# Fitting a nanobody to a cyclic nucleotide-binding domain

How do you grip a surface where greasy valines and prolines lie among charged side chains and exposed backbone? A binder must cover the nonpolar patches without stranding polar groups. That is the problem posed by this site on a cyclic nucleotide-binding domain-containing protein from Actinomycetes.

Target sequence: MRARDLFGEGTPFAGLAESHLEVLARAAREVSFAEGQRLFEEGAPAVGCWVVRRGCVAVDTVLPGQAPGVVQTLGPGQVVGWSWLVPPYRWHFGAVAVTPTLAVELDTEQLRAWAEHDPSFGYPVAMTLLATLLERLQATRARLLDLYGRPHER

Starting nanobody: QVKLQESGGGLVQPGGSLRLSCASSVPVSRIDFMGWYRQAPGKQRELVAGIYSNGQTDYADSVKGRFTISRDDAKNTVFLQMNSLTTEDTAVYYCNAIIIVGGKLERYWGQGTQVTVSS

Computed backbone of the complex, before any changes:
């Protein structure tokens, strides 16, 4: 019930079994970020994972000698931070709150420990995050094509 | 340069309804976040309702169940339907858009439209 409130419809986790949602909920706490507050820096150790409840989070990357380049925004229901699942467990991008943001933070040390000990939990969670990453890859590809002047519906 | 134009404000009695519109000079489908803010005299500007690029919406607690934000991609317009209005809703309402332009995050405001709830 409370797990469904945190990870239900509109999140990538909605399709997980109830028992798996309860495990996620035990690793969860609500956190807030002020406008302009950085969630994490590119290249830092990847600790934490967030599901946005309210607000807008920009994903950015370092551009030498320039302000960071914003590659996408993430809003309610979307997951911020997946690099904790894959070696070398360092953030591939940075993330910053663009508006006041309320999120559910997952304890990724705890999640990785459970996933390592129980593949019946670890596999569905990893597949869920992989599907999220694929969606983001497709969205980035579409934005790239639009930047070069191609209509997005070719 | 994104331009936002609000309309639909006015004078209404308590319990009445208004529909605000915000027309955008760029396709609203390209905008990452659009929101309605309001500012009553002597108060800080507050976010009232927002709509995200994925279509999900968010509302201030004071307006939940009474206000509905929506968008119409064909008209390049975002709407705020305001029902069951009270005198506490009296404010200037501003449209706001956040969009990524050339790898930079840009924020734009309209000029505002007055909503007055009074008997």
């Amino acid at each position: 019930m409370r797990a469904r409130d945190l990870f239900g419809e509109g999140t990538p986790f909605a399709g997980l079994a109830e028992s798996h949602l309860e495990v996620l909920a035990r690793a969860a706490r609500e956190v807030s970020f002020a406008e302009g507050q950085r969630l994490f820096e590119e290249g830092a150790p990847a600790v934490g994972c967030w599901v946005v409840r309210r607000g807008c989070v920009a994903v950015d990357t370092v551009l030498p000698g320039q302000a960071p380049g914003v590659v996408q925004t993430l809003g309610p229901g979307q997951v911020v931070g997946w690099s904790w699942l894959v070696p070398p467990y360092r953030w591939h991008f940075g993330a910053v709150a663009v508006t006041p943001t309320l999120a559910v933070e997952l304890d990724t040390e705890q999640l990785r420990a459970w996933a390592e000990h129980d593949p019946s939990f670890g596999y569905p969670v990893a597949m869920t995050l992989l599907a999220t990453l694929l969606e983001r890859l497709q969205a980035t590809r579409a934005r790239l094509l639009d930047l070069y002047g191609r209509p997005h519906e070719r | 340069q994104v331009k936002l134009q609000e309309s639909g404000g006015g004078l209404v009695q308590p319990g009445g309804s208004l529909r605000l519109s915000c027309a955008s000079s760029v396709p609203v489908s390209r905008i990452d976040f659009m929101g309605w803010y309001r500012q009553a005299p002597g108060k800080q500007r507050e976010l009232v309702a927002g709509i995200y690029s994925n279509g999900q919406t968010d509302y201030a607690d004071s307006v939940k169940g009474r206000f509905t934000i929506s968008r119409d991609d064909a008209k390049n317009t975002v709407f705020l339907q305001m029902n069951s209005l009270t005198t506490e809703d009296t404010a200037v309402y501003y449209c706001n858009a956040i969009i990524i332009v050339g790898g930079k995050l840009e924020r734009y405001w309209g000029q505002g439209t007055q909503v007055t709830v009074s008997s």

Numbering is sequential along each chain, with no antibody scheme applied. All structures and rankings here are computed, not measured. Each candidate is built from, and compared with, the best design so far, called the template. Substitutions always belong to the nanobody.

## Asp58→Gln and Ile100→Tyr

What do an amide in CDR2 and an aromatic ring in CDR3 do?

Result: The candidate ranks far worse, with no reliable binding pose. In the template, Asp58 forms a salt bridge with target Arg54, while Ile100 rests against target Val70, Gln72 and Thr73. Lost charge or added bulk could be responsible.

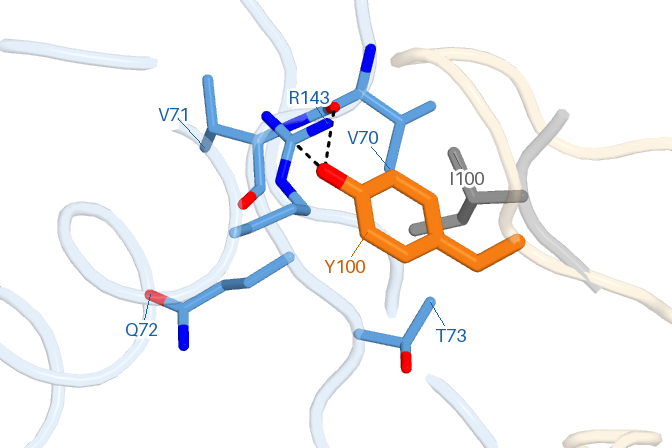
Ile100→Tyr near Val70, Gln72 and Thr73, with the old side chain gray, the new one orange and target residues blue. The close-ups each come from a single predicted structure, whose polar contacts are dashed; the text counts only contacts that most of the models share.

## Arg30→Glu and Tyr52→Asn

How about reversing a CDR1 charge and shrinking a CDR2 residue?

Result: The ranking hardly moves. Neither residue at position 30 makes steady contact. Tyr52 covers target Gly55 and Pro76 and hydrogen-bonds to the Gly55 backbone, whereas Asn52 only grazes that area. Binder Asp32 also loses target Thr73, though binder Phe33 gains packing on target Cys56, perhaps compensating.

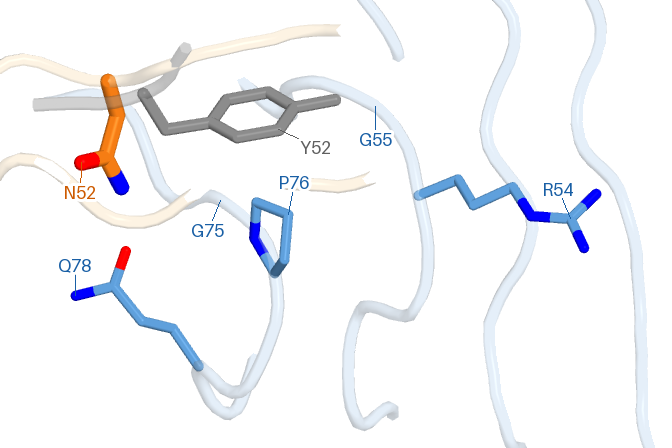
Tyr52→Asn beside target Gly55, Gly75 and Pro76.

## Asp32→Gly and Tyr59→His

What follows from glycine in CDR1 and histidine in CDR2?

Result: Affinity is expected to fall, and the pose becomes uncertain. Glycine removes Asp32's hydrogen bond and packing with target Thr73, while Tyr59 only brushes target Arg54. The previous candidate tolerates losing Thr73, so added loop flexibility or the histidine may matter too.

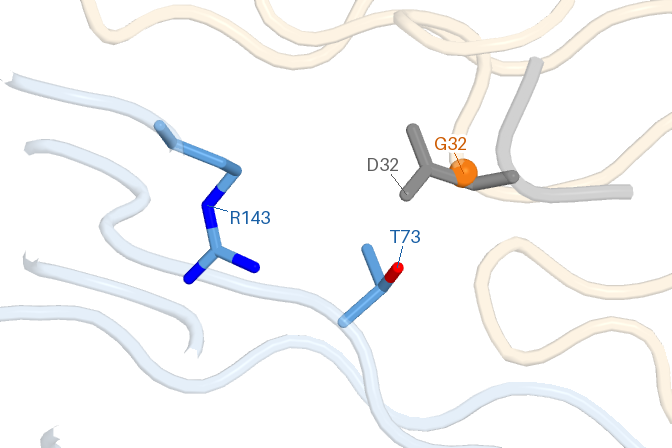
Asp32→Gly near target Thr73 and Arg143.

## Asn54→Ser and Asp58→Glu

Does CDR2 respond to a smaller polar residue and a longer acid?

Result: Predicted affinity is essentially unchanged. Ser54 gives up a marginal contact with target Pro76. Glu58 exchanges the salt bridge to target Arg54 for a hydrogen bond to the target's Gly55 backbone, apparently an even trade.

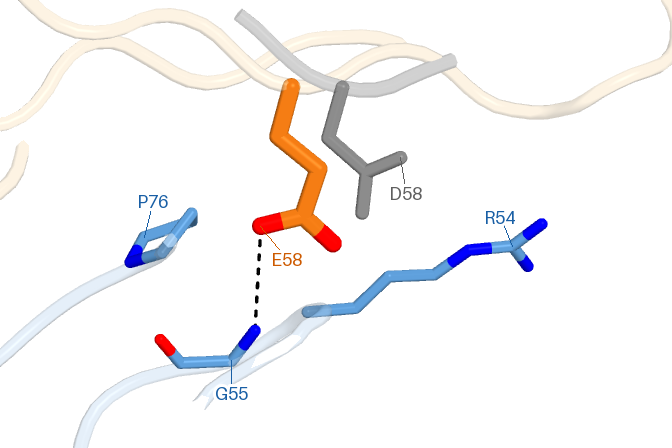
Asp58→Glu beside target Arg54, Gly55 and Pro76.

## Tyr59→Trp and Arg107→Leu

How do these more hydrophobic side chains fare?

Result: This pair ranks worse. Arg107 makes a salt bridge with target Glu35 and a hydrogen bond to the target's Val98 backbone, and leucine can supply neither. That loss probably outweighs new links from Trp59's backbone to target Arg54 and from binder Arg30 to target Asp146.

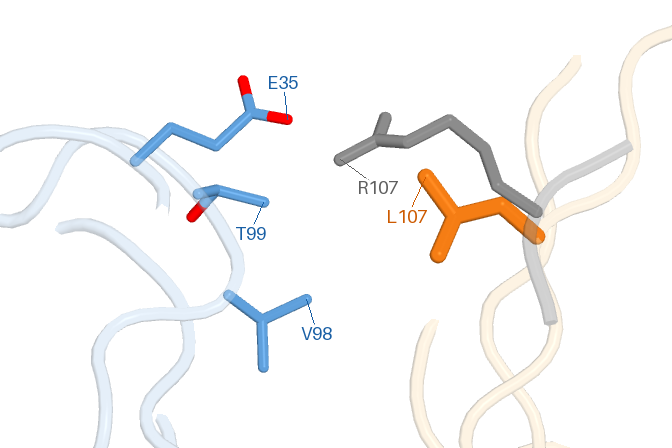
Arg107→Leu near target Glu35, Val98 and Thr99.

## Tyr52→Phe and Asp58→Glu

What if the longer acid comes with a ring lacking its hydroxyl?

Result: The pair is expected to enhance affinity, and both substitutions enter the template. Phe52 loses the hydrogen bond to target Gly55 but extends its packing from Gly55 and Pro76 to Cys56 and Gly75. Glu58 lies against target Arg54 and now bonds to the Gly55 backbone. Plausibly, the acid takes over the polar job while the ring settles onto the loops.

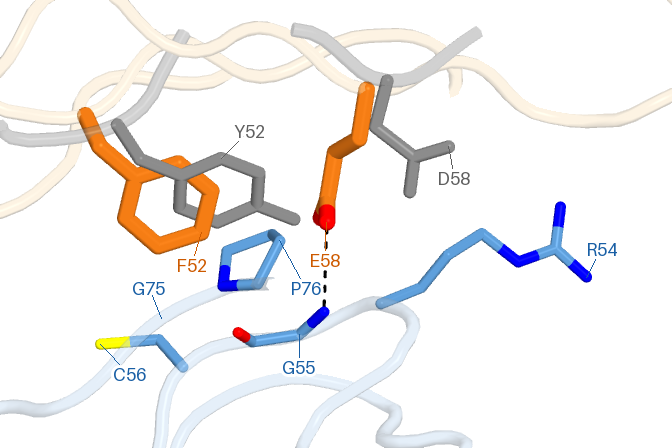
Tyr52→Phe and Asp58→Glu around target Arg54, Gly55, Cys56, Gly75 and Pro76.

## Phe52→Tyr and Arg107→Lys

What happens when the hydroxyl returns and lysine replaces arginine?

Result: The candidate ranks worse. Lys107 keeps the bonds to target Glu35 and Val98. Tyr52 regains its Gly55 hydrogen bond but leaves target Cys56. Binder Phe33 also loses target Thr99, and binder Tyr59 its backbone bond to target Arg54. This fits a preference for Phe52, although lysine may share the cost.

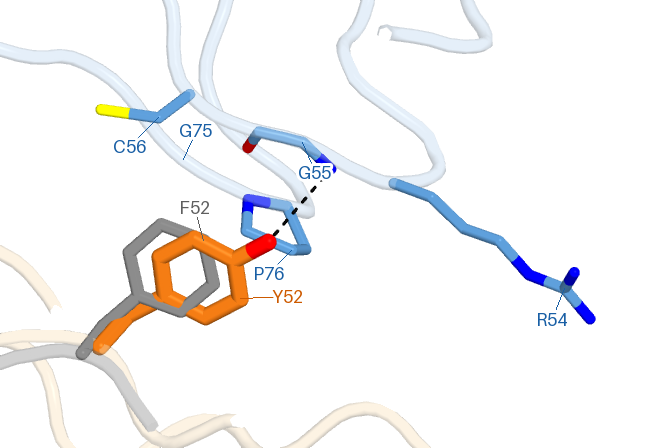
Phe52→Tyr beside target Gly55, Cys56, Gly75 and Pro76.

## Val101→Leu and Gly103→Leu

What does extra aliphatic bulk do in CDR3?

Result: It ranks better, and both leucines join the template. Position 101 still has no steady partner, and Leu103 keeps glycine's backbone-to-backbone hydrogen bond with target Val70. These contacts do not explain the gain.

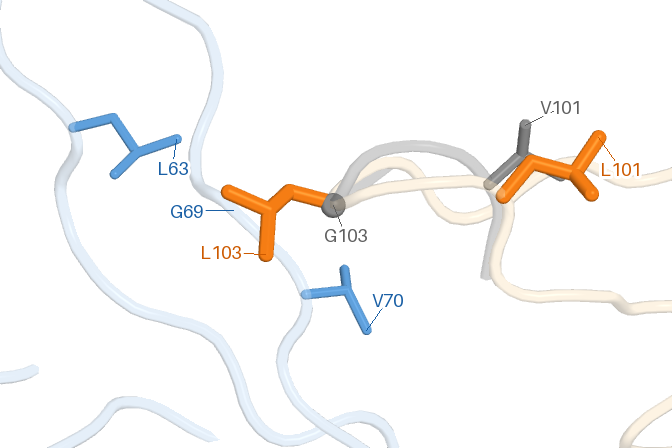
Gly103→Leu and Val101→Leu near target Leu63, Gly69 and Val70.

## Ile98→Gln and Arg107→Lys

How does CDR3 handle an amide alongside the lysine?

Result: A large reduction in affinity is predicted. The pose shifts, Gln98 loses isoleucine's packing on target Val98, and Lys107 holds neither Glu35 nor Val98 on the target. New contacts, including a salt bridge from binder Asp32 to target Arg143, do not make up for this. Lysine kept its bonds earlier, so the polar Gln98 is the likelier culprit.

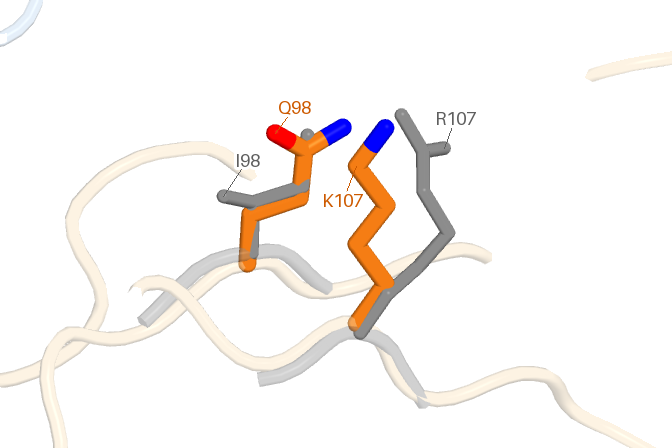
Arg107→Lys and Ile98→Gln, with the old binder laid onto the new pose and no target residue close enough to draw.

## Asp32→Glu and Ser53→Gln

What comes of lengthening these polar side chains?

Result: The change is expected to reduce affinity. Glu32 retains the contacts with target Thr73, and position 53 remains unengaged. Binder Leu103 gains target Gly69, but binder Phe33, Tyr37 and Leu47 lose target Thr99, Glu35 and Pro100, respectively. The nanobody may be seated slightly differently.

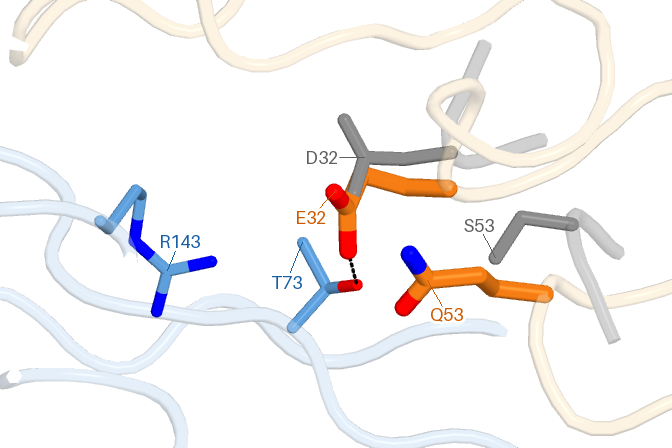
Asp32→Glu and Ser53→Gln, shown with target Thr73 and Arg143.

## Asp32→Pro and Leu105→Glu

How do proline in CDR1 and an acid in CDR3 perform?

Result: They rank far worse, leaving no dependable pose. Leu105 bridges target Val70 and Val98, a nonpolar setting where burying a charge should be costly. Proline also cannot reproduce Asp32's hydrogen bond to target Thr73, so either substitution could contribute.

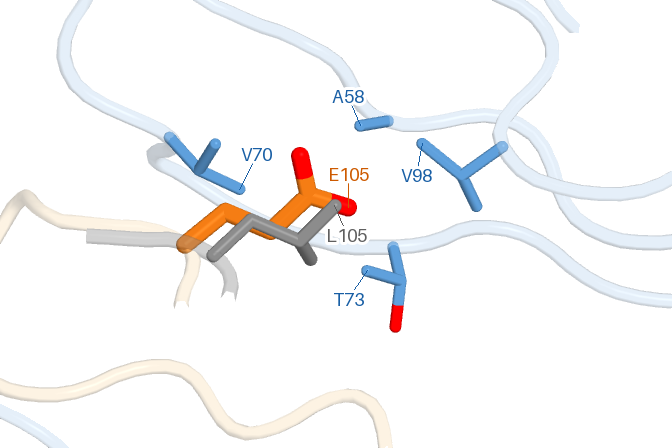
Leu105→Glu near target Ala58, Val70, Thr73 and Val98.

## Asp32→Glu and Leu105→Tyr

What about tyrosine at 105, paired with glutamate at 32?

Result: Predicted affinity drops sharply, and the pose is again unresolved. Glu32 previously kept both a pose and target Thr73, so suspicion falls on Tyr105, which may fit poorly where leucine meets the target's valines.

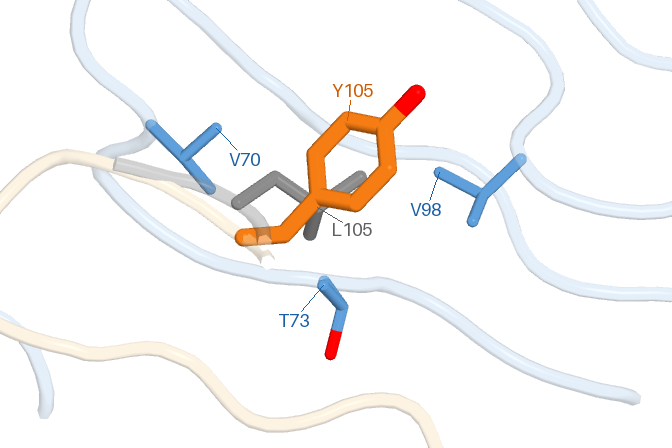
Leu105→Tyr near target Val70, Thr73 and Val98.

## Asp32→Glu and Leu105→Phe

Does the same pairing behave differently without the hydroxyl?

Result: This also ranks far worse than the template, without a trustworthy pose. The hydroxyl alone therefore cannot explain the previous outcome. A flat, bulky ring probably cannot copy leucine's fit against target Val70 and Val98.

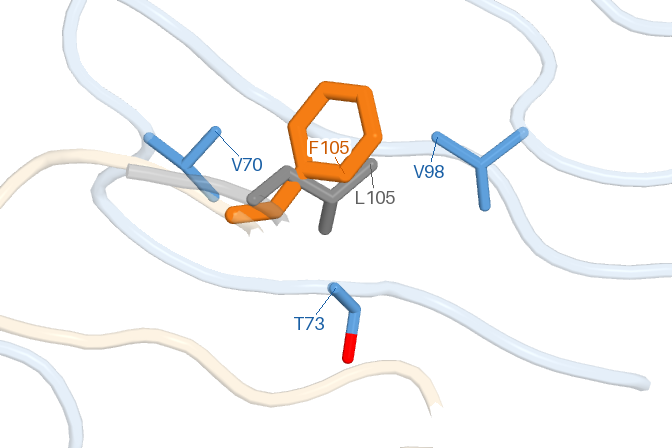
Leu105→Phe near target Val70, Thr73 and Val98.

## Tyr59→Leu and Ile100→Leu

What does leucine bring to these CDR2 and CDR3 positions?

Result: Enhanced affinity is expected, and both substitutions are carried forward. Leu59 preserves the backbone hydrogen bond to target Arg54. Leu100 keeps isoleucine's packing on target Val70, Gln72 and Arg143 but releases Thr73, while binder Leu103 gains target Gly69. Subtle reseating of CDR3 may help, though neither substitution is tested alone.

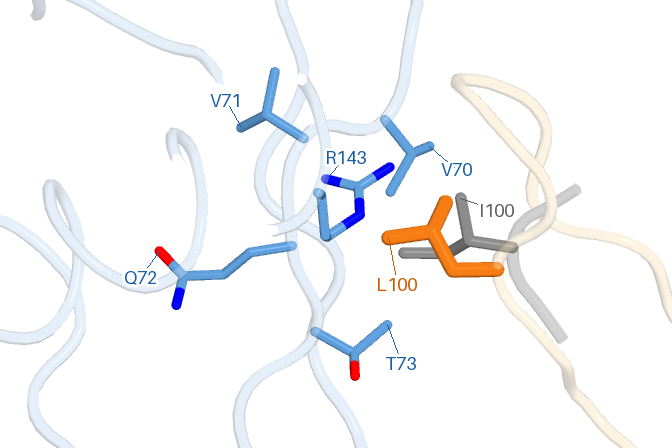
Ile100→Leu beside target Val70, Gln72, Thr73 and Arg143.

## Ile98→Leu and Gly102→Arg

How does CDR3 take an isomer swap and a new positive charge?

Result: The ranking is about level, so the template stays. Leu98 still packs on target Val98. Arg102 loses glycine's backbone hydrogen bond to target Arg143 and only skims target Glu153, while binder Leu105 gains target Thr73, possibly offsetting the loss.

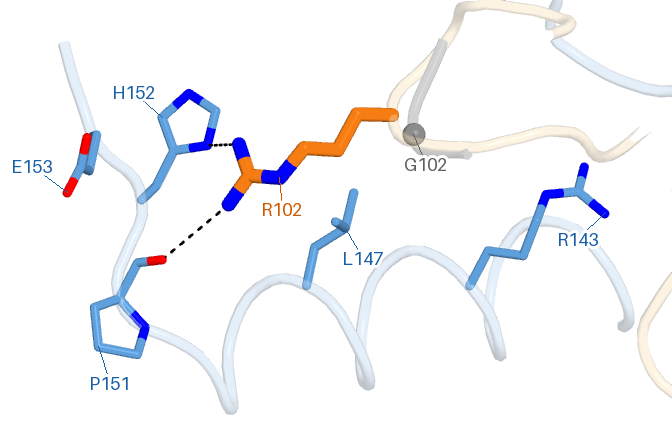
Gly102→Arg near target Arg143, Leu147 and Glu153.

## What this target asks of a binder

The best design carries Tyr52→Phe, Asp58→Glu, Tyr59→Leu, Ile100→Leu, Val101→Leu and Gly103→Leu. It ranks far better than the start, with a confidently predicted interface.

Final nanobody: QVKLQESGGGLVQPGGSLRLSCASSVPVSRIDFMGWYRQAPGKQRELVAGIFSNGQTELADSVKGRFTISRDDAKNTVFLQMNSLTTEDTAVYYCNAIILLGLKLERYWGQGTQVTVSS

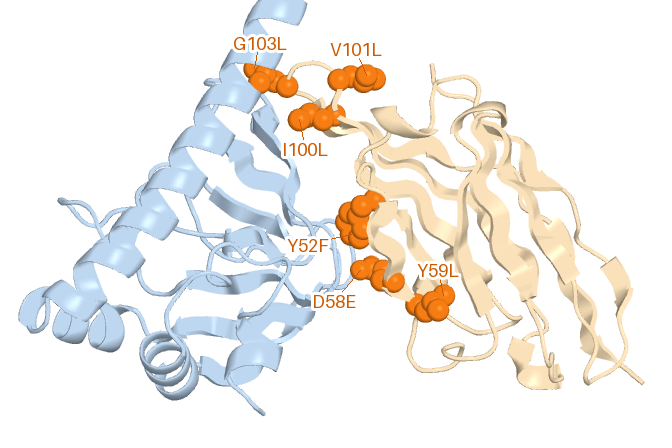
The final complex, with the target pale blue, the binder pale orange and side chains that differ from the start as orange spheres.

The predictions favor an aliphatic CDR3 over the target's Val70 and Val98: isoleucine or leucine at 98, and leucine at 100 and 105. Binder Leu103 adds packing on target Gly69 and a backbone bond to Val70. In CDR2, they favor Phe52 on the target's Gly55 and Pro76 loops, paired with Glu58.

Polar contacts frame this packing. Binder Arg107 holds target Glu35 and the Val98 backbone, binder Asp32 meets target Thr73, and framework Asp61 pairs with target Arg54.

Although substitutions come in pairs, the rankings argue against aromatics at 100 or 105, a charge at 105, a polar amide at 98, and replacing Asp32 or Arg107.